Client: How does this nanobody sit on its target, a DUF2513 domain-containing protein from Gammaproteobacteria?

Target sequence: MKEYESVEKILHDFSQLEKNNIFPFLREEFGTINTAYLLYQAIDQGVDIYAYLVNGKSIIEFDVSNTDNSISKNEIITVEEYAKTIQGKGKAKLVARNNLNALLKKAITQ

Starting nanobody: QVQLQESGGGLVQAGGSLRLSCAASGNTFFLTIMGWYRQAPGKEREFVAAIMGVSRTYYADSVKGRFTISRDNAKNTVYLQMNSLKPEDTAVYYCASGDHDYWGQGTQVTVSS

Here is the predicted structure of the unmutated complex.
């Protein structure tokens, strides 16, 4: 990420990436999509890692190349499987549980 | 299609507070990023605040510490809490999707000295 880019440009670029690359990829993986919500992201050298909660049931993690926006699937797990990994003490796990619960609530209302 | 509807604008004295709401309806699947923008008469639209996903927030320097963006995921509604308002905050405030494809009609905020 260039240090002098505006916040507005960064957010717009992500929205374009989501519309043009991520959502088409999710449709290929899942077919019918009723909801798809960003669960977490992480920056790594050469790629950004994303995870989405899809249809309130599945979590897909994938890499997006910083050079050409190509997408490489890492894994698909269930909400139940993911929930087990974020049990326990600590601020990071509490934040992860709160985020998951908020997105499940949103998926239910759709 | 997505419809965005702002509310909560009005006239307020400097130092006061207002809370704006943006209700989204329709196919809200594409609303990972929602933002607030404002435009004063004779000026270009400017970024105010944005929320990405559940809780990641961004603010223009001019409003940081005074404005808070939040969202209620169950209601598909985004909020802008505006505190310590100044006359220079006077503008029409718009909510918009992150890709700028969808905009609300705007709500007027007027801050008197």
């Amino acid at each position: 990420m260039k240090e002098y880019e505006s916040v507005e440009k960064i957010l717009h670029d992500f929205s374009q990436l989501e519309k043009n690359n991520i959502f088409p990829f999710l449709r290929e993986e899942f077919g019918t999509i009723n909801t798809a919500y960003l669960l977490y992201q992480a920056i790594d050298q050469g790629v950004d890692i994303y995870a989405y909660l899809v249809n309130g049931k599945s979590i897909i993690e994938f890499d997006v190349s910083n050079t050409d926006n190509s997408i490489s699937k890492n894994e698909i797990i269930t909400v139940e499987e993911y929930a087990k990994t974020i049990q326990g003490k600590g601020k990071a796990k509490l934040v992860a549980r709160n985020n998951l619960n908020a997105l499940l609530k949103k998926a239910i209302t759709q | 299609q997505v419809q965005l509807q702002e509310s909560g604008g009005g006239l307020v004295q400097a130092g006061g507070s207002l809370r704006l709401s943006c209700a989204a309806s329709g196919n809200t699947f594409f609303l990972t990023i929602m933002g607030w923008y404002r435009q004063a008469p004779g000026k270009e639209r400017e970024f105010v605040a944005a929320i990405m996903g559940v809780s990641r927030t961004y603010y223009a320097d001019s409003v940081k510490g005074r404005f808070t963006i939040s969202r209620d995921n169950a209601k598909n509604t985004v909020y802008l809490q505006m505190n310590s308002l100044k006359p220079e905050d006077t503008a029409v405030y718009y909510c918009a999707s992150g890709d700028h494809d969808y905009w609300g009609q705007g709500t007027q905020v007027t801050v008197s000295s």

Consultant: It lies across several helices and neighbouring strand residues. With sequential rather than antibody numbering, its CDR1 residues F29 and F30 meet target F23, while its I33, F47, M52 and Y58 cover a hydrophobic patch formed by target V7, L11, F14 and L38. Its CDR3 residues D99 and D101 form salt bridges with target K19. These structures and all the binding effects are computed, so however plausible, they remain predictions.

Client: What does S55->N + Y58->M do in CDR2?

Consultant: This mutant is predicted to destabilize the complex. Binder S55 only grazes target N99, whereas Y58 covers target V7 and L11. Losing that ring may matter, but no reliable pose emerges to show new contacts.

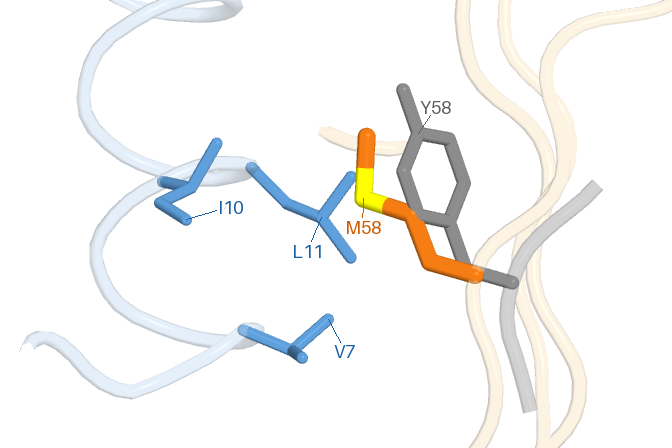
Y58->M near target V7, I10 and L11, with the old side chain gray, the new one orange and target residues blue. Dashes in these pictures mark polar contacts in a single prediction; some don't hold up in repeat predictions, and the text doesn't count them.

Client: And T28->R in CDR1?

Consultant: It is predicted to destabilize the complex greatly. The threonine just brushes target Q110, and the mutant's placement is uncertain, so contacts don't explain the drop.

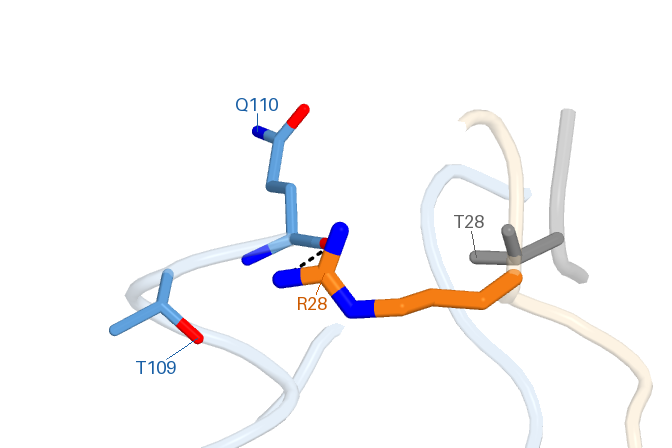
T28->R beside target T109 and Q110.

Client: What about F30->I + G98->W?

Consultant: Together they are predicted to destabilize the complex. Binder F30 rests on target F23, and G98 in CDR3 skims target L11, H12 and S15. Tryptophan might crowd that helix, though there is no dependable pose to check.

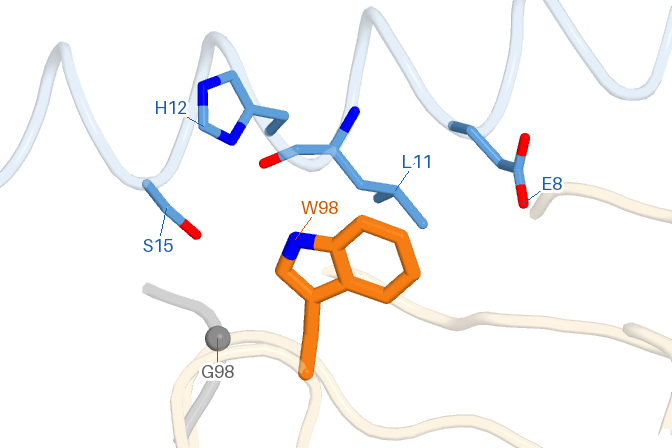
G98->W near target E8, L11, H12 and S15.

Client: How does F30->V + Y58->L fare?

Consultant: The prediction is a less stable complex. Smaller aliphatic groups replace the rings against target F23 and against V7 and L11, perhaps covering less surface. The new arrangement is unresolved.

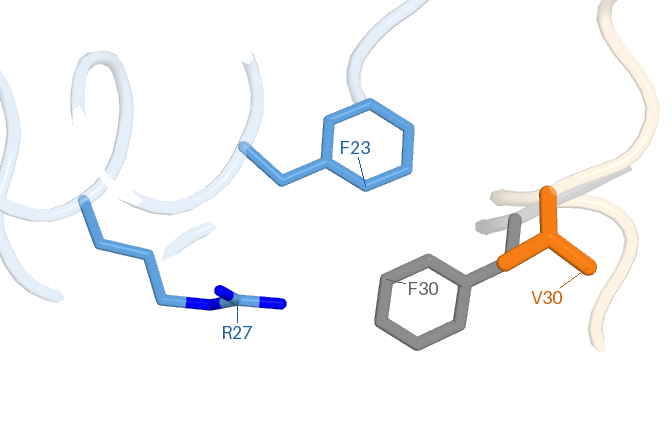
F30->V beside target F23 and R27.

Client: And Y58->L + D99->L?

Consultant: This pair is predicted to destabilize the complex, with no trustworthy pose. Leucine cannot reproduce binder D99's salt bridge to target K19, but the ring at binder 58 goes too, so the blame can't be divided.

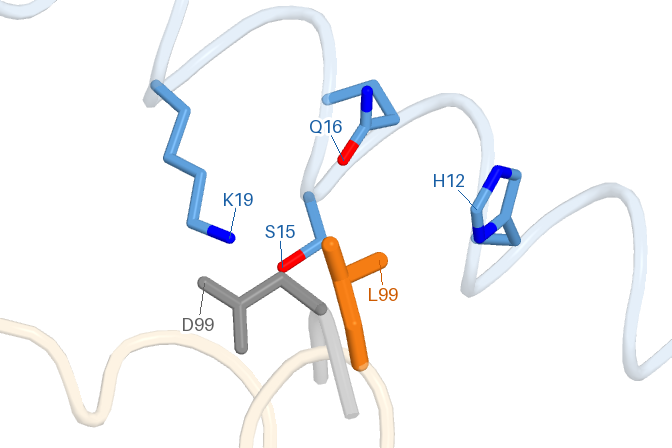
D99->L near target H12, S15, Q16 and K19.

Client: What happens with V54->Y + Y58->W?

Consultant: They are predicted to stabilize the complex greatly, and this becomes the running best. Binder 54 trades target L103 for V95 while keeping N99. W58 adds target I10 to V7 and L11, and binder A50 now reaches L11, although binder T32 and H100 lose packing on target E18 and E8. Broader rings plausibly cover the hydrophobic surface better, but neither change is tested alone.

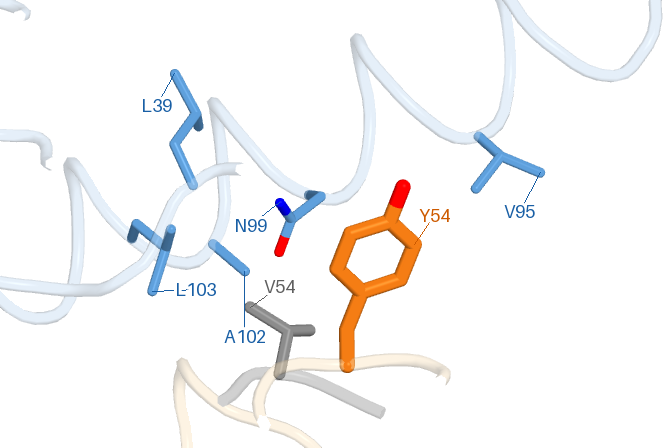
V54->Y near target L39, V95, N99, A102 and L103.

Client: On that background, what about F29->L + F30->H?

Consultant: The pair is predicted to stabilize the complex and is carried forward. Binder L29 keeps target T35 and A36 but lets go of F23 and I33, while H30 still meets F23. Binder T28 gains a hydrogen bond to target Y37, suggesting that the loop settles differently.

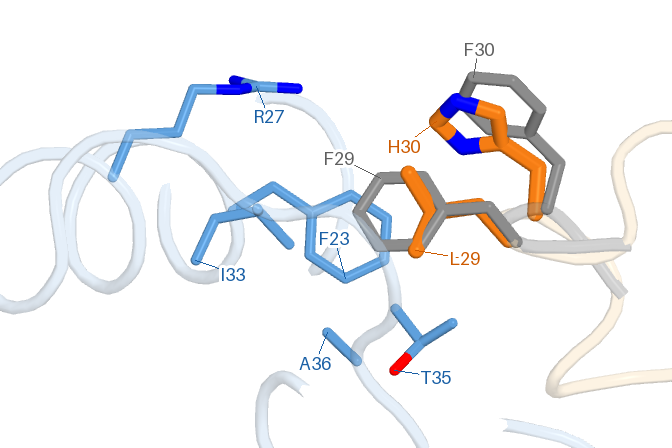
F29->L + F30->H near target F23, R27, I33, T35 and A36.

Client: And T28->F?

Consultant: A large destabilization is predicted. The threonine hydrogen-bonds to target Y37 and packs against K106, whereas phenylalanine merely grazes Q110. Given the arginine result too, this spot seems to suit a small side chain.

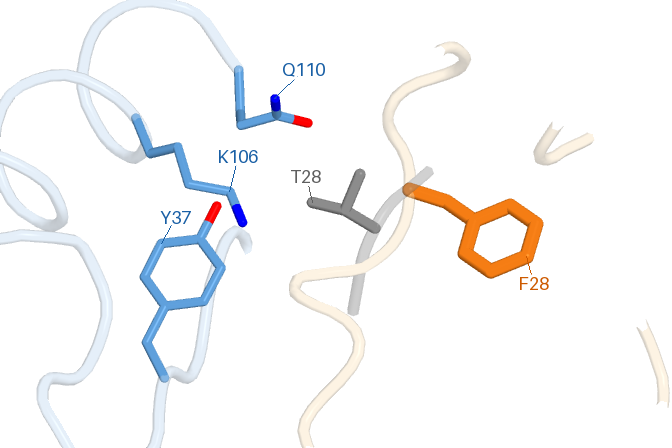
T28->F near target Y37, K106 and Q110.

Client: How about N27->L + L29->I?

Consultant: That is predicted to destabilize the complex severely. Binder N27 hardly meets target Q110, and L29 lies on target T35 and A36. Without a credible pose, the cause stays open.

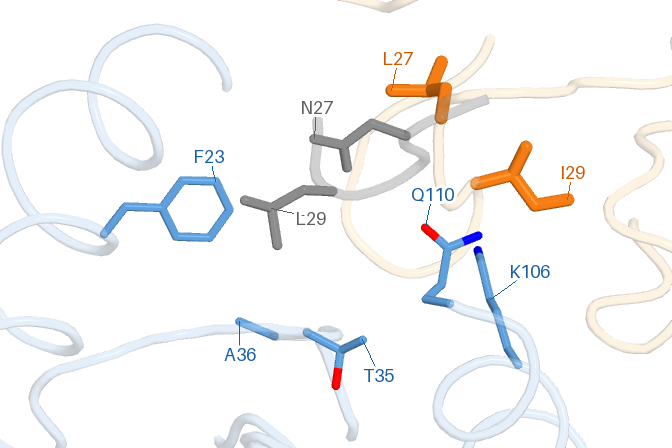
N27->L + L29->I laid onto the earlier design's pose, near target F23, T35, A36, K106 and Q110.

Client: What does L29->M do?

Consultant: It is predicted to stabilize the complex, giving a new running best. Methionine retains target T35 and A36 and recovers target F23 and I33. Its longer, flexible chain probably reaches surface that leucine misses.

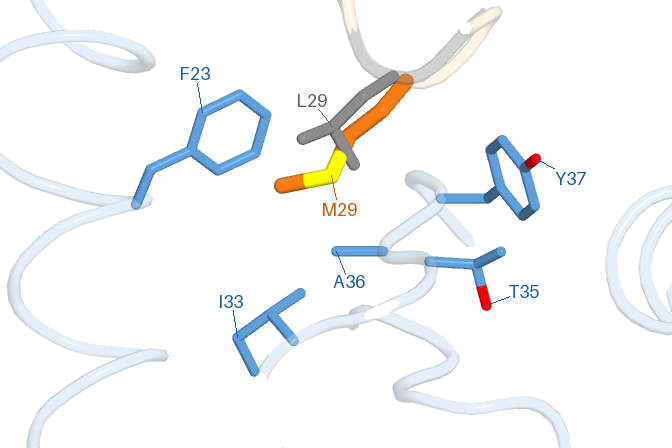
L29->M among target F23, I33, T35, A36 and Y37.

Client: And G98->H?

Consultant: The complex is predicted to be much less stable. Glycine lightly touches target L11 and S15. Histidine packs on L11 and H12 and hydrogen-bonds to the target backbone at E8 and H12, but binder D99 loses its backbone hydrogen bond to S15. The added bulk may displace CDR3.

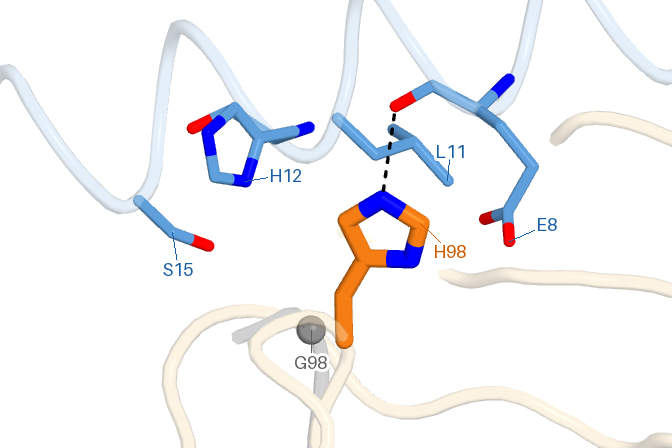
G98->H near target E8, L11, H12 and S15.

Client: What about I33->V + Y54->L?

Consultant: These are predicted to destabilize the complex. Binder V33 still meets target L11 and F14, with a smaller side chain, and L54 keeps target N99 but loses V95. Binder N73's hydrogen bond to target K106 also goes, apparently outweighing any relief as binder R71 leaves that like charge.

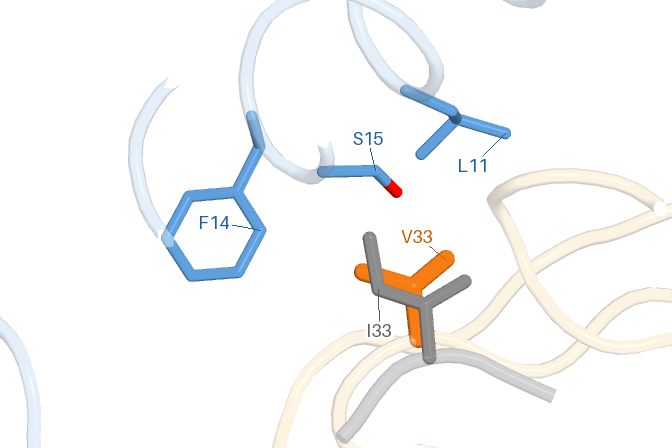
I33->V beside target L11, F14 and S15.

Client: And M29->F, the starting residue?

Consultant: Here it is predicted to destabilize the complex sharply. Both residues touch target F23, I33, T35 and A36, but binder N73 loses its hydrogen bond to target K106. Perhaps the rigid ring shifts the binder where methionine adapts.

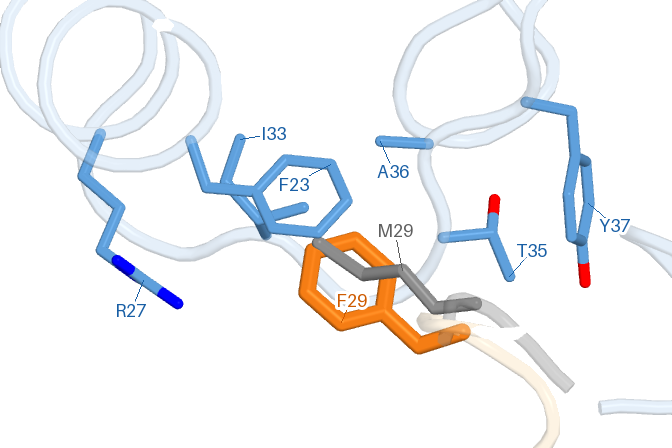
M29->F among target F23, R27, I33, T35, A36 and Y37.

Client: How does T32->N in CDR1 turn out?

Consultant: It is predicted to destabilize the complex substantially. Asparagine preserves the hydrogen bond to target E18 and the packing on L38, and adds E18 packing and a bond to L38's backbone. However, it loses target F14, which threonine's methyl group probably suits better.

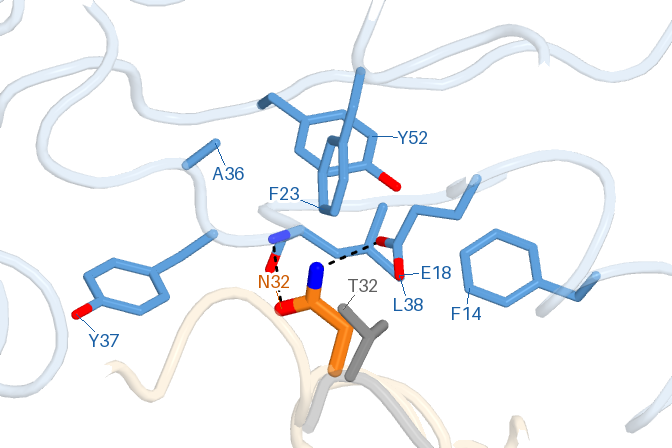
T32->N near target F14, E18, F23, A36, Y37, L38 and Y52.

Client: And Y54->R?

Consultant: Destabilization is predicted. Tyrosine lies against target V95 and N99, while arginine only brushes N99, and binder A74 loses target K105. Positive charge may be unwelcome on this lysine-bearing helix.

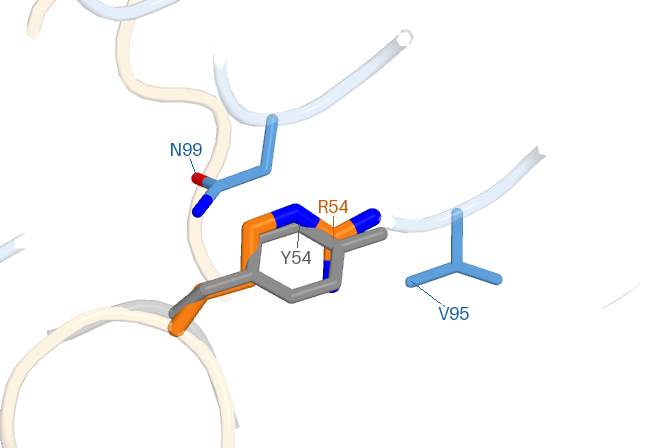
Y54->R beside target V95 and N99.

Client: What about G26->S + G98->N?

Consultant: They are predicted to destabilize the complex heavily. Binder 26 keeps its backbone hydrogen bond to target Q110, and N98 just skims target S15. Binder N73 switches its bond from target K106 to N99, while binder T28 loses target Y37 and M29 loses A36. Replacing either glycine could cause this shift.

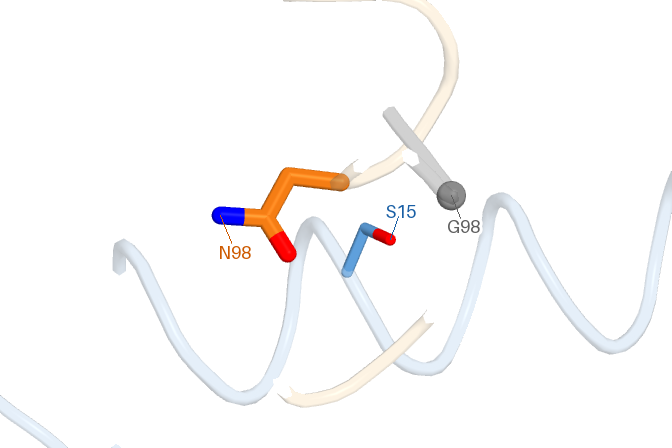
G98->N beside target S15.

Client: And G53->D + Y54->P in CDR2?

Consultant: Predicted stability is about unchanged, so the running best stays. Binder 53 grazes target L38 either way. Proline gives up tyrosine's packing and only skims target L39, Y40 and N99, while binder N73 gains packing on target K106. The contacts don't fully explain the tie, but the ring at 54 appears replaceable.

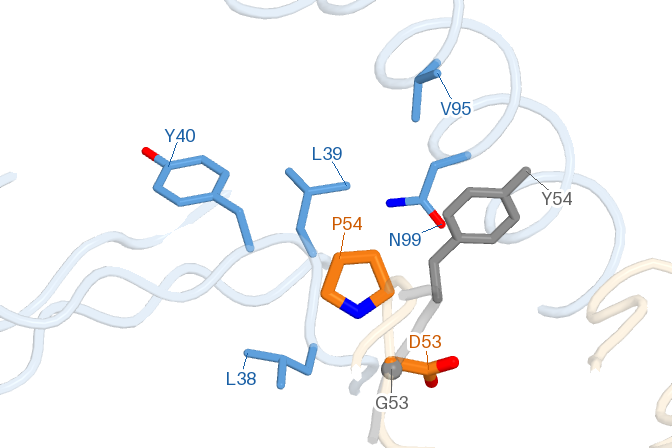
G53->D + Y54->P near target L38, L39, Y40, V95 and N99.

Client: What does G26->N + I33->Q do?

Consultant: It is predicted to destabilize the complex strongly, and no firm pose emerges. Binder G26 bonds through its backbone to target Q110, and binder I33 covers target L11 and F14. Polar glutamine may suit that patch poorly, though the glycine change could also contribute.

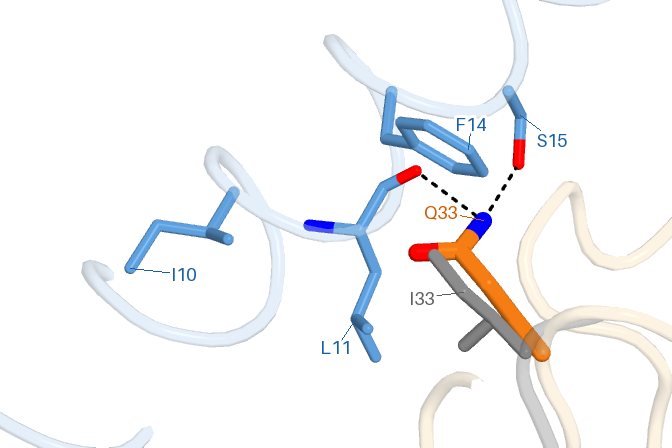
I33->Q near target I10, L11, F14 and S15.

Client: Which design is best overall?

Consultant: The one carrying F29->M + F30->H + V54->Y + Y58->W. It is predicted to form a far more stable complex than the start, with a confidently modelled interface.

Final nanobody: QVQLQESGGGLVQAGGSLRLSCAASGNTMHLTIMGWYRQAPGKEREFVAAIMGYSRTWYADSVKGRFTISRDNAKNTVYLQMNSLKPEDTAVYYCASGDHDYWGQGTQVTVSS

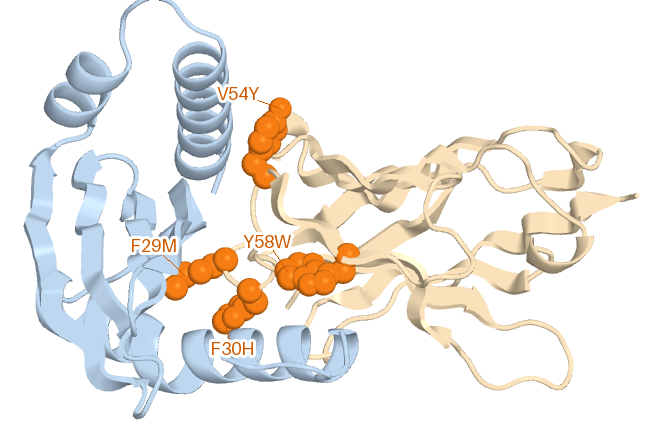
The final complex, with the target pale blue, the binder pale orange and side chains that differ from the start as orange spheres.

Client: So what does this target want from a binder?

Consultant: The predictions favor hydrophobic cover for target V7, L11, F14 and L38, supplied by binder I33, F47, A50, M52 and a large ring at 58. They favor flexible methionine at binder 29 against target F23, I33, T35 and A36. Tyrosine works at binder 54, although proline paired with D53 does about as well.

Around that core, the favored design keeps small threonines at binder 28 and 32, hydrogen-bonding to target Y37 and E18, with binder R56 bonding to target Q41, N73 to K106, and the aspartates at 99 and 101 pairing with K19.

The predictions argue against bulk at binder 28, phenylalanine at 29, asparagine at 32 and arginine at 54. Glycine looks safest at 98 and, on weaker evidence, at 26. Extra hydrogen bonds don't guarantee better predicted binding when they cost existing contacts.